User: How does a small protein grip a surface that mixes charged side chains with greasy ones, when burying the greasy ones risks stripping water from the charges? That is the problem at this site on bacterial RecX.

Target sequence: MAQQTCLDYALHYISRYPKTESELKIKLMQKGYFSNDIEKAMNILKEKKFLSDELFVESYVRSELMNKGKPPIAIIKKLQEKGADKHLIMKIIKQNEEDVNSGVRERIKKEIASYKKRGEEGFDIIQKLMRKGYRLGDIKDVINNK

Starting minibinder: MPGFSLDGLSPSERRHMRKAIALARAGDLEAALAEIREGERRPDASPLMHYRAAGLRRLVKEERRERERRR

The two are predicted to dock like this:
Amino acid sequence: MAQQTCLDYALHYISRYPKTESELKIKLMQKGYFSNDIEKAMNILKEKKFLSDELFVESYVRSELMNKGKPPIAIIKKLQEKGADKHLIMKIIKQNEEDVNSGVRERIKKEIASYKKRGEEGFDIIQKLMRKGYRLGDIKDVINNK
Amino acid sequence: MPGFSLDGLSPSERRHMRKAIALARAGDLEAALAEIREGERRPDASPLMHYRAAGLRRLVKEERRERERRR
Repeated sequence: MAQQTCLDYALHYISRYPKTESELKIKLMQKGYFSNDIEKAMNILKEKKFLSDELFVESYVRSELMNKGKPPIAIIKKLQEKGADKHLIMKIIKQNEEDVNSGVRERIKKEIASYKKRGEEGFDIIQKLMRKGYRLGDIKDVINNK
Repeated sequence: MPGFSLDGLSPSERRHMRKAIALARAGDLEAALAEIREGERRPDASPLMHYRAAGLRRLVKEERRERERRR
């Protein structure tokens, strides 16, 4: 039975697993497709809006930062590791700035309460939150009742 | 709105998306955006749900901008 074309494989794959352009390219290379076939397939998928780093970054930001309040520095780094452009990441975060800040601050509040319940105080809590990747400004805003 | 694929989504994910699409078609763009957000906030929301939601949200916001331009 003949193997799928690069385009058919790529379309089938991303219809189940949202990926960045970089992640899809790596997957197609691992499957053994030639470079020019990969480029052609990816250009078609982008033109038809099946592949979009903007949609990927937005979905990731809303899930990890807004809804879960995960540490922003770690999430930005993870998106860059996935191949997303830093300017795009920062644009999407700014477009959602109020909801992102609210989600992150709510998570920081829960983390601080948990640390305090375990008997931890002050600077140790701040250091632990910064080690997780929360920004000092966000931590201070929560501590100062912002 | 153009046809929007719901393939691969769970039944609950599809219900949220269908409701959001219906709200948008009825012109209630803010309710459509709220419904998309509710679908994403579910603890069982899949990565595909978040991706489809991002796409739908952009279409709804573009329609909102077009309405503002016409006024």

Advisor: It needs to fit both shape and charge. The starting binder meets RecX mainly through its third helix, with some contacts from its second. All complexes here are models, and the binding outcomes are predictions drawn from them rather than measurements.

User: Each step builds on the current lead, the best design so far. What does leucine in place of the binder's Ala54 do?

Advisor: Ala54, in the third helix, rests against target Glu58. The replacement ranks far worse, and no reliable binding arrangement emerges. Leucine probably needs more room than this spot offers.

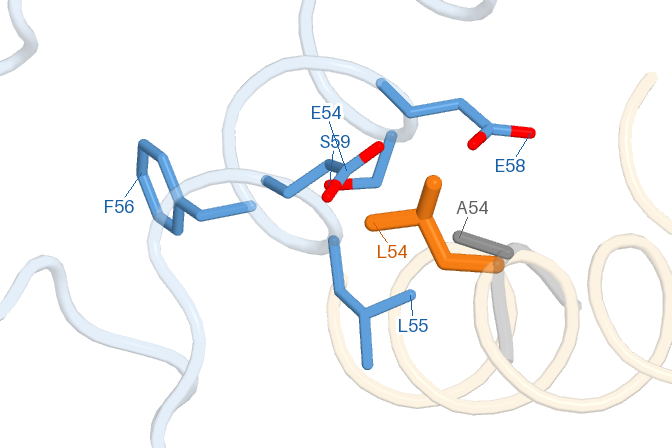
Leucine in place of Ala54, overlaid on the earlier pose near target Glu58 and Ser59, with the old side chain gray, the new orange and target residues blue. Throughout, dashed lines are the polar contacts of just the one model drawn; the discussion ignores those that don't recur across predictions.

User: And lysine in place of Glu40?

Advisor: Glu40, in the second helix, forms a salt bridge with target Arg62. The predicted effect is strongly negative, and the binder's placement becomes uncertain. Reversing the charge likely turns attraction into repulsion.

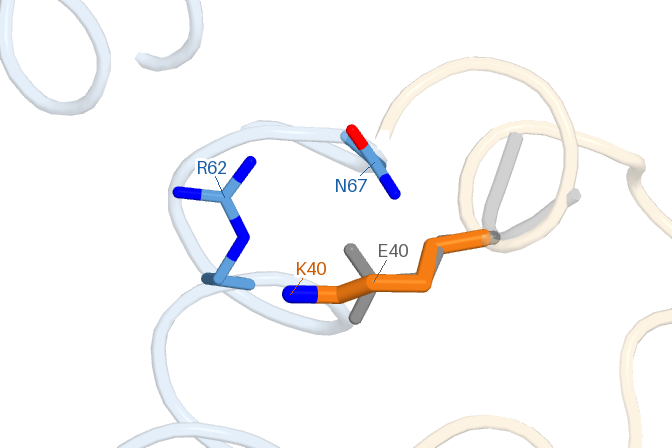
Lysine in place of Glu40, overlaid on the earlier pose near target Arg62 and Asn67.

User: What about serine in place of Glu40?

Advisor: Exchanging Arg62's partner for a neutral residue scores below the current lead, again without a dependable pose. This suggests that the negative charge itself helps.

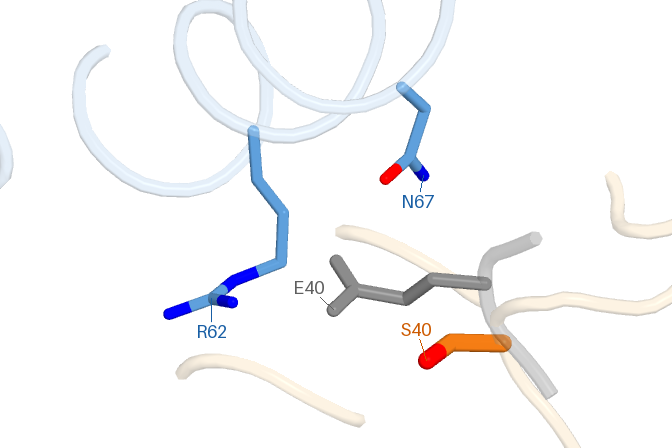
Serine in place of Glu40, with target Arg62 and Asn67.

User: Proline in place of Arg37, with isoleucine in place of Ala54?

Advisor: Arg37, in the second helix, pairs with target Asp99 but lies near the like-charged Arg62; Ala54 touches target Glu58. The pair ranks far worse, with no trustworthy pose. Proline could disrupt the helix, and isoleucine could crowd the interface.

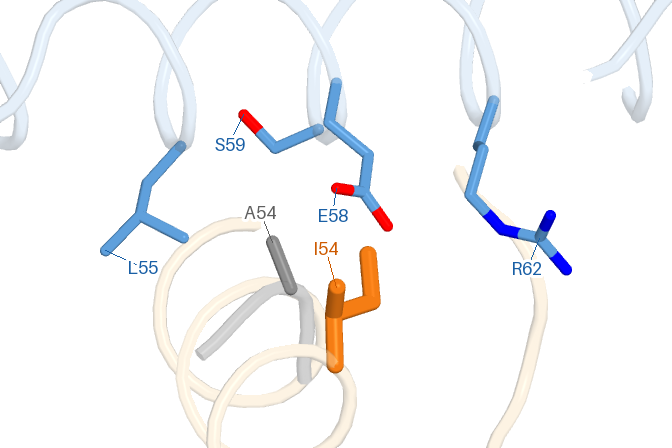
Isoleucine in place of Ala54, overlaid on the earlier pose near target Glu58 and Ser59.

User: How about aspartate in place of Glu40, alanine in place of Gly55 and histidine in place of Arg58?

Advisor: Glu40 pairs with target Arg62. In the third helix, Gly55 grazes target Leu55, while Arg58 lies against that leucine and pairs with target Glu54. The result ranks about level, so the starting design stays. All three new residues make only glancing contact, and binder His50 gains a hydrogen bond to target Ser63. Gains and losses may cancel.

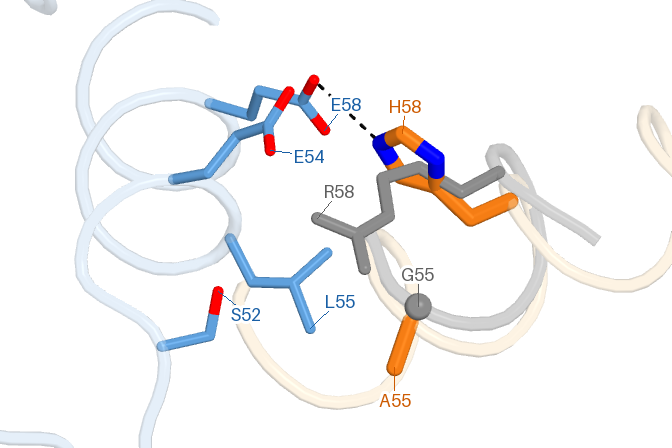
Histidine in place of Arg58 and alanine in place of Gly55, with target Glu54, Leu55 and Glu58.

User: Histidine in place of Arg58, with alanine in place of Leu59?

Advisor: Arg58 has its salt bridge to target Glu54, while Leu59 makes no lasting contact. This design is superior by the score and becomes the current lead. His58 nestles against target Glu54 and Leu55 and hydrogen-bonds to Glu58. A compact polar ring may suit that mixed patch, though Ala59 could also contribute.

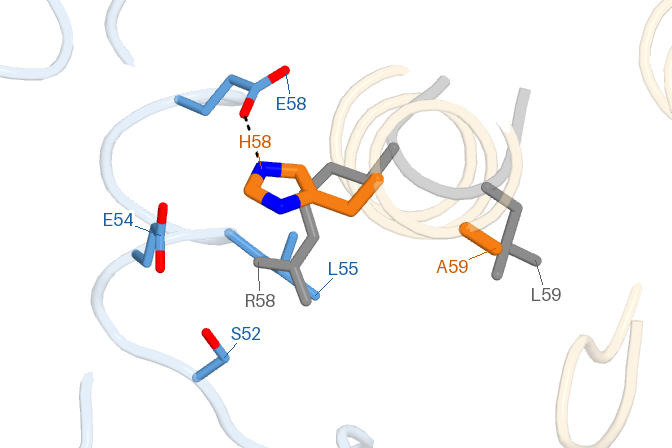
Histidine in place of Arg58 and alanine in place of Leu59, with target Glu54, Leu55 and Glu58.

User: What does proline in place of Leu48 bring?

Advisor: Leu48, near the start of the third helix, touches target Pro18. The predicted effect is positive, and the proline is kept. It contacts both Arg16 and Pro18 of the target. Binder Pro47 now reaches Pro18 too, and Tyr51 adds contacts with target Phe50 and the Lys49 backbone, although His50 loses some. Proline fits well in a helix's first turn and may reseat this end.

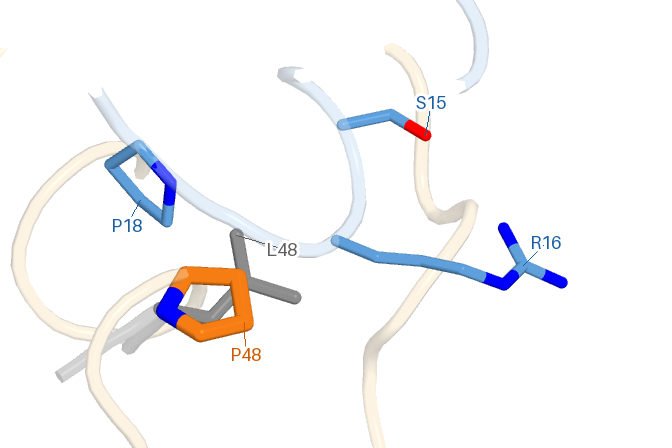
Proline in place of Leu48, with target Arg16 and Pro18.

User: Aspartate in place of Gly3, proline in place of Ser5 and alanine in place of Gly55?

Advisor: In the binder's opening loop, Gly3 has no stable contact and Ser5 touches target Phe50; Gly55 skims target Leu55. The combination ranks better, and all three carry forward. Pro5 meets target Leu11 and Phe50, and binder Phe4 gains contact with Phe50, while Asp3 and Ala55 only brush the target. A stiffer loop covering nonpolar surface is a plausible reason, but no single replacement can be credited.

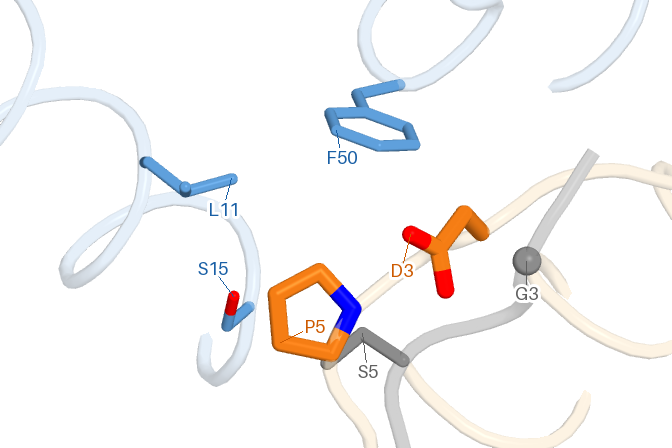
Proline in place of Ser5 and aspartate in place of Gly3, with target Leu11 and Phe50.

User: Methionine in place of Phe4, alanine in place of Glu40 and lysine in place of His58?

Advisor: Phe4 covers target Ile14, Ser15 and Phe50, Glu40 pairs with Arg62, and His58 leans on Leu55. The variant is inferior by the score. Met4 keeps the same partners and Lys58 pairs with target Glu54, but Ala40 gives up its salt bridge, and binder Tyr51 and Arg52 each lose a hydrogen bond to the target's backbone. Those losses may outweigh the gains.

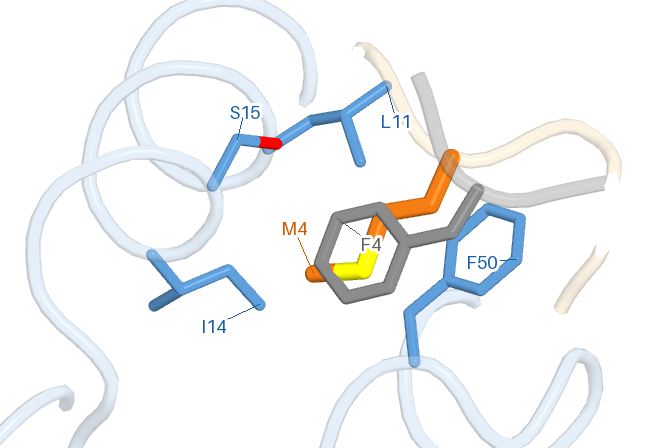
Methionine in place of Phe4, with target Ile14, Ser15 and Phe50.

User: Aspartate in place of Glu40, with leucine in place of Ala53?

Advisor: Glu40 still pairs with target Arg62, and Ala53, in the third helix, has no regular partner. This scores above the current lead and takes over. Asp40 trades the salt bridge for a backbone hydrogen bond with target Asn67, and Leu53 stays clear of the target. The contacts don't readily explain the gain; leucine might steady the binder's own fold.

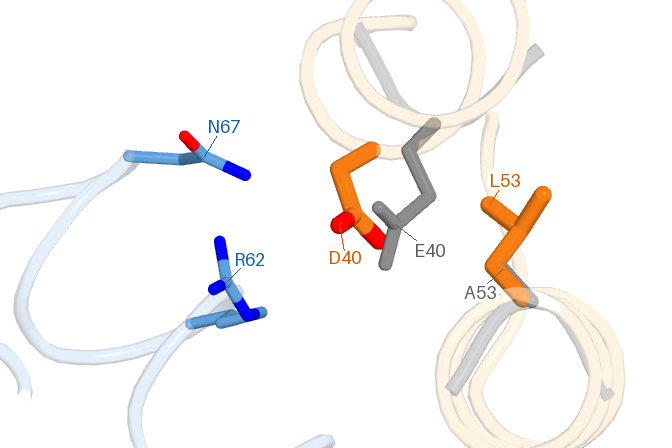
Aspartate in place of Glu40 and leucine in place of Ala53, with target Arg62 and Asn67.

User: Lysine in place of Arg52, with tyrosine in place of Arg57?

Advisor: In the third helix, Arg52 hydrogen-bonds to the backbone of target Ser15, and Arg57 pairs with Glu58 while lying against Arg62. The pair ranks far worse. Lys52 preserves its bond, but Tyr57 hardly reaches Arg62, making the lost salt bridge the likelier cause.

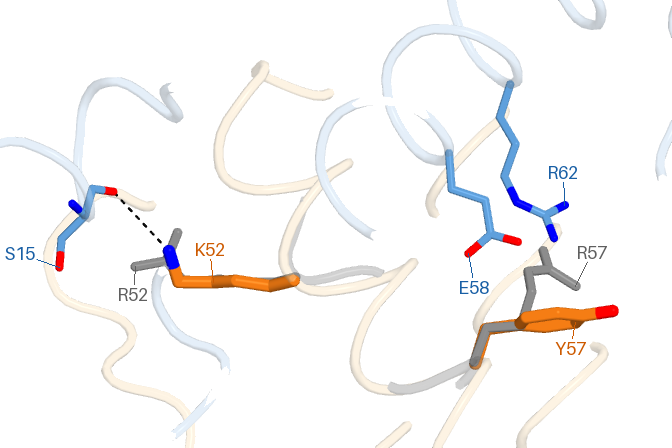
Tyrosine in place of Arg57 and lysine in place of Arg52, with target Ser15, Glu58 and Arg62.

User: Methionine in place of Asp3, with tyrosine in place of Pro47?

Advisor: Asp3 brushes target Phe50, and Pro47 sits on target Pro18. The predicted effect is sharply negative. Met3 remains marginal, while Tyr47 turns to target Phe56 and Tyr60. Binder Pro48 and Tyr51 both lose contacts, suggesting that the large ring displaces the helix.

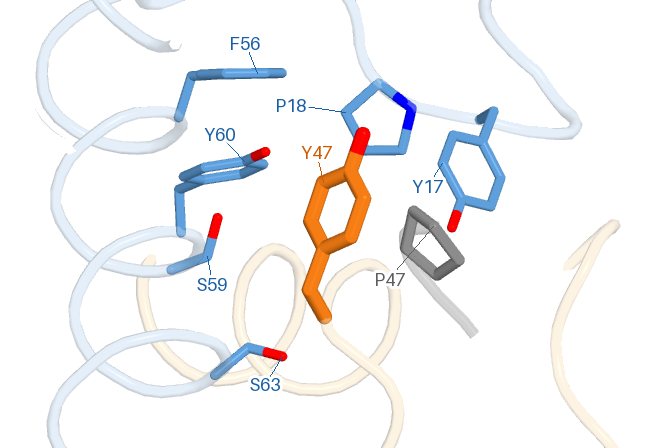
Tyrosine in place of Pro47, with target Pro18, Phe56 and Tyr60.

User: Tryptophan in place of Pro48, isoleucine in place of Tyr51 and valine in place of His58?

Advisor: Pro48 touches target Arg16 and Pro18, and His58 touches Leu55. Tyr51 contacts target Pro18, Phe50, Leu55 and Phe56, and hydrogen-bonds to the backbone of Lys49, Phe50 and Ser52. The design scores far below the current lead, with no credible pose. Three contact points change together, so the blame can't be assigned.

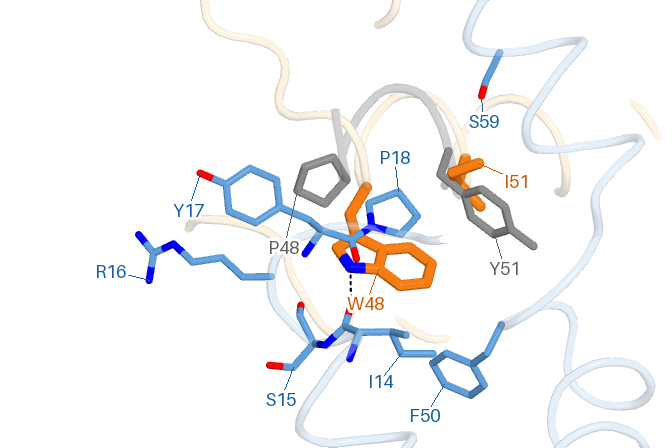
Isoleucine in place of Tyr51 and tryptophan in place of Pro48, with target Arg16, Pro18 and Phe50.

User: Serine in place of Tyr51, with arginine in place of Lys61?

Advisor: Tyr51 holds that network, whereas Lys61, further along the helix, has no consistent contact. This is far inferior by the score, and the pose is unresolved. Serine keeps a hydroxyl but probably lacks the reach and bulk to stand in for tyrosine.

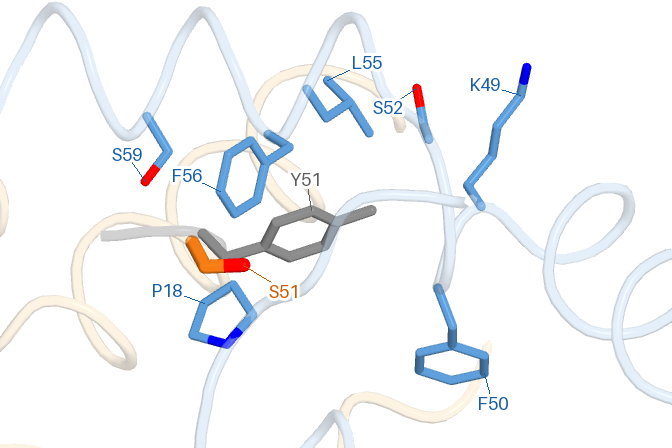
Serine in place of Tyr51, with target Pro18, Phe50, Leu55 and Phe56.

User: Tyrosine in place of Phe4, with valine in place of Pro48?

Advisor: Phe4 spans target Ile14, Ser15 and Phe50, and Pro48 spans Arg16 and Pro18. The variant ranks worse. Tyr4 retains only Phe50 and Val48 only Pro18, so thinner packing at either spot could be responsible.

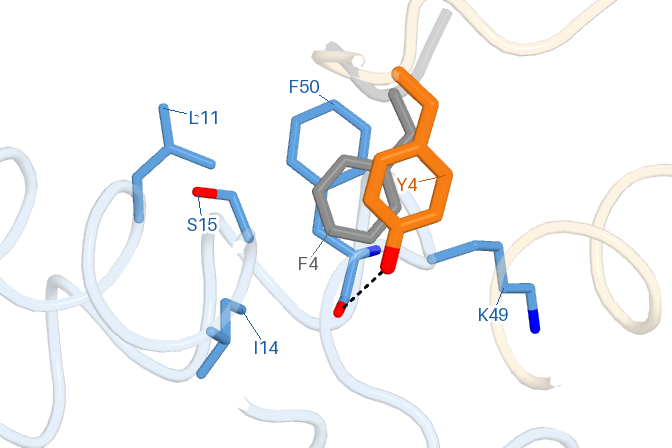
Tyrosine in place of Phe4, with target Ile14, Ser15 and Phe50.

User: And alanine in place of Tyr51?

Advisor: Tyr51 supplies both nonpolar packing and bonds to the target's backbone. Removing it has a large negative predicted effect. Ala51 reaches only target Pro18, and binder Arg57 loses its salt bridge. As a lone replacement, this is the clearest sign that tyrosine anchors the interface.

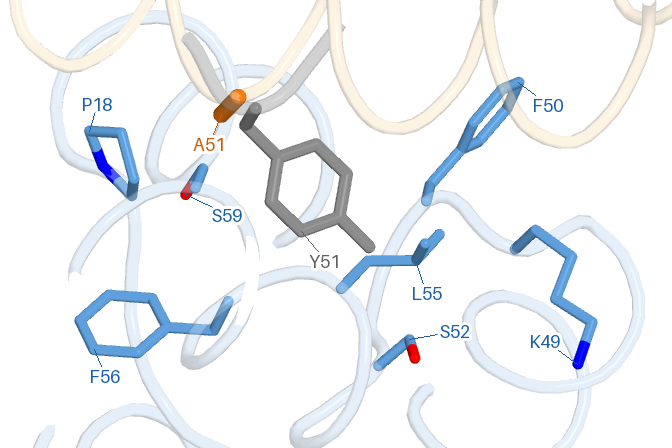
Alanine in place of Tyr51, with target Pro18, Phe50, Leu55 and Phe56.

User: Isoleucine in place of Pro47?

Advisor: Pro47 rests on target Pro18. The replacement scores far below the current lead. Ile47 adds target Tyr60 and Ser63, but Pro48 leaves target Arg16, and Asp40 and Tyr51 each lose a hydrogen bond. As with tyrosine here, the extra contacts seem to shift the binder out of its preferred position.

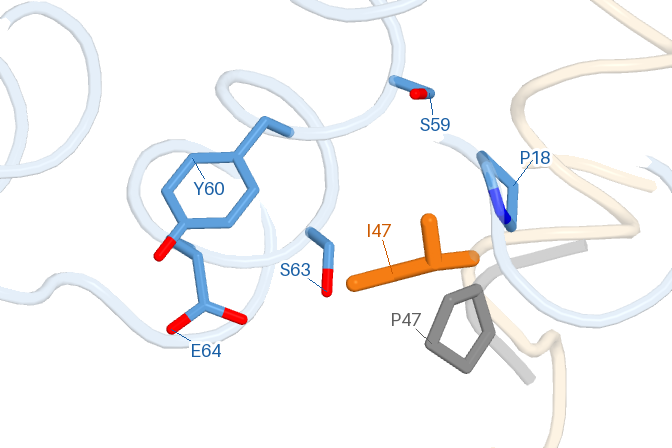
Isoleucine in place of Pro47, with target Pro18, Tyr60 and Ser63.

User: Tryptophan in place of Phe4, with lysine in place of Ala54?

Advisor: Phe4 covers target Ile14, Ser15 and Phe50, and Ala54 now lies against target Ser59. The pair ranks far worse, leaving no convincing pose. Either could be too big, and lysine fits the pattern of leucine and isoleucine at position 54.

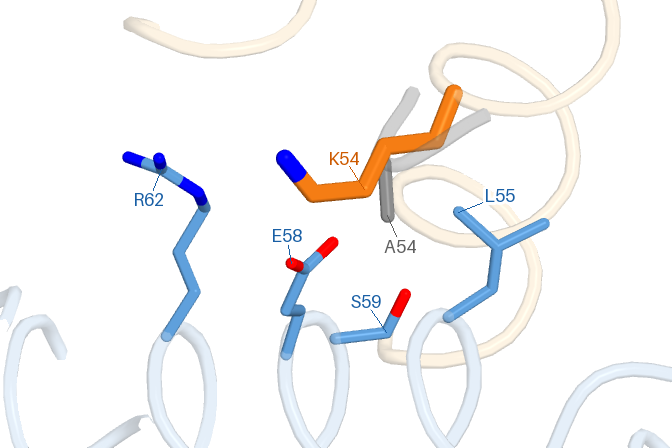
Lysine in place of Ala54, with target Glu58, Ser59 and Arg62.

User: Which design is best overall?

Advisor: The current lead, which ranks far better than the start and has a confidently predicted interface. It carries the replacements Asp3, Pro5, Asp40, Pro48, Leu53, Ala55, His58 and Ala59.

Final sequence: MPDFPLDGLSPSERRHMRKAIALARAGDLEAALAEIREGDRRPDASPPMHYRLAALRHAVKEERRERERRR

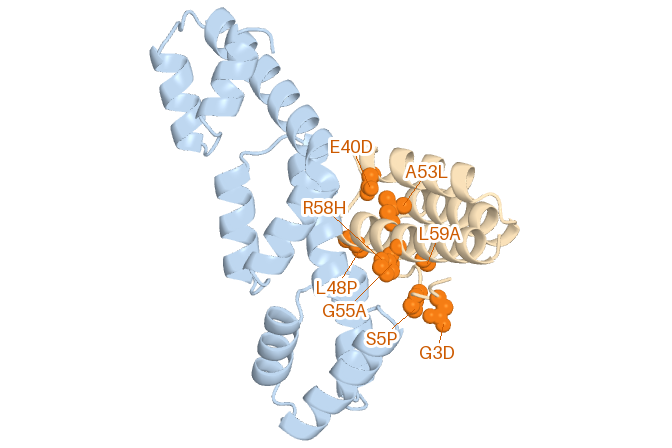
The whole final complex, with the target pale blue, the binder pale orange and side chains that differ from the start as orange spheres.

User: What does this target want from a binder?

Advisor: The predictions favor tyrosine at binder position 51, packing among nonpolar target residues and bonding to their loop's backbone. They favor prolines at 47 and 48 against target Pro18, a small residue at 54, and an acid at 40 near target Arg62 and Asn67. With less certainty, since these were changed only in combinations, they favor Phe4 and Pro5 over target Phe50, Arg57 opposite target Glu58, and His58 against target Leu55. They discourage shrinking Tyr51, adding bulk at 47 or 54, and removing or reversing the charge at 40.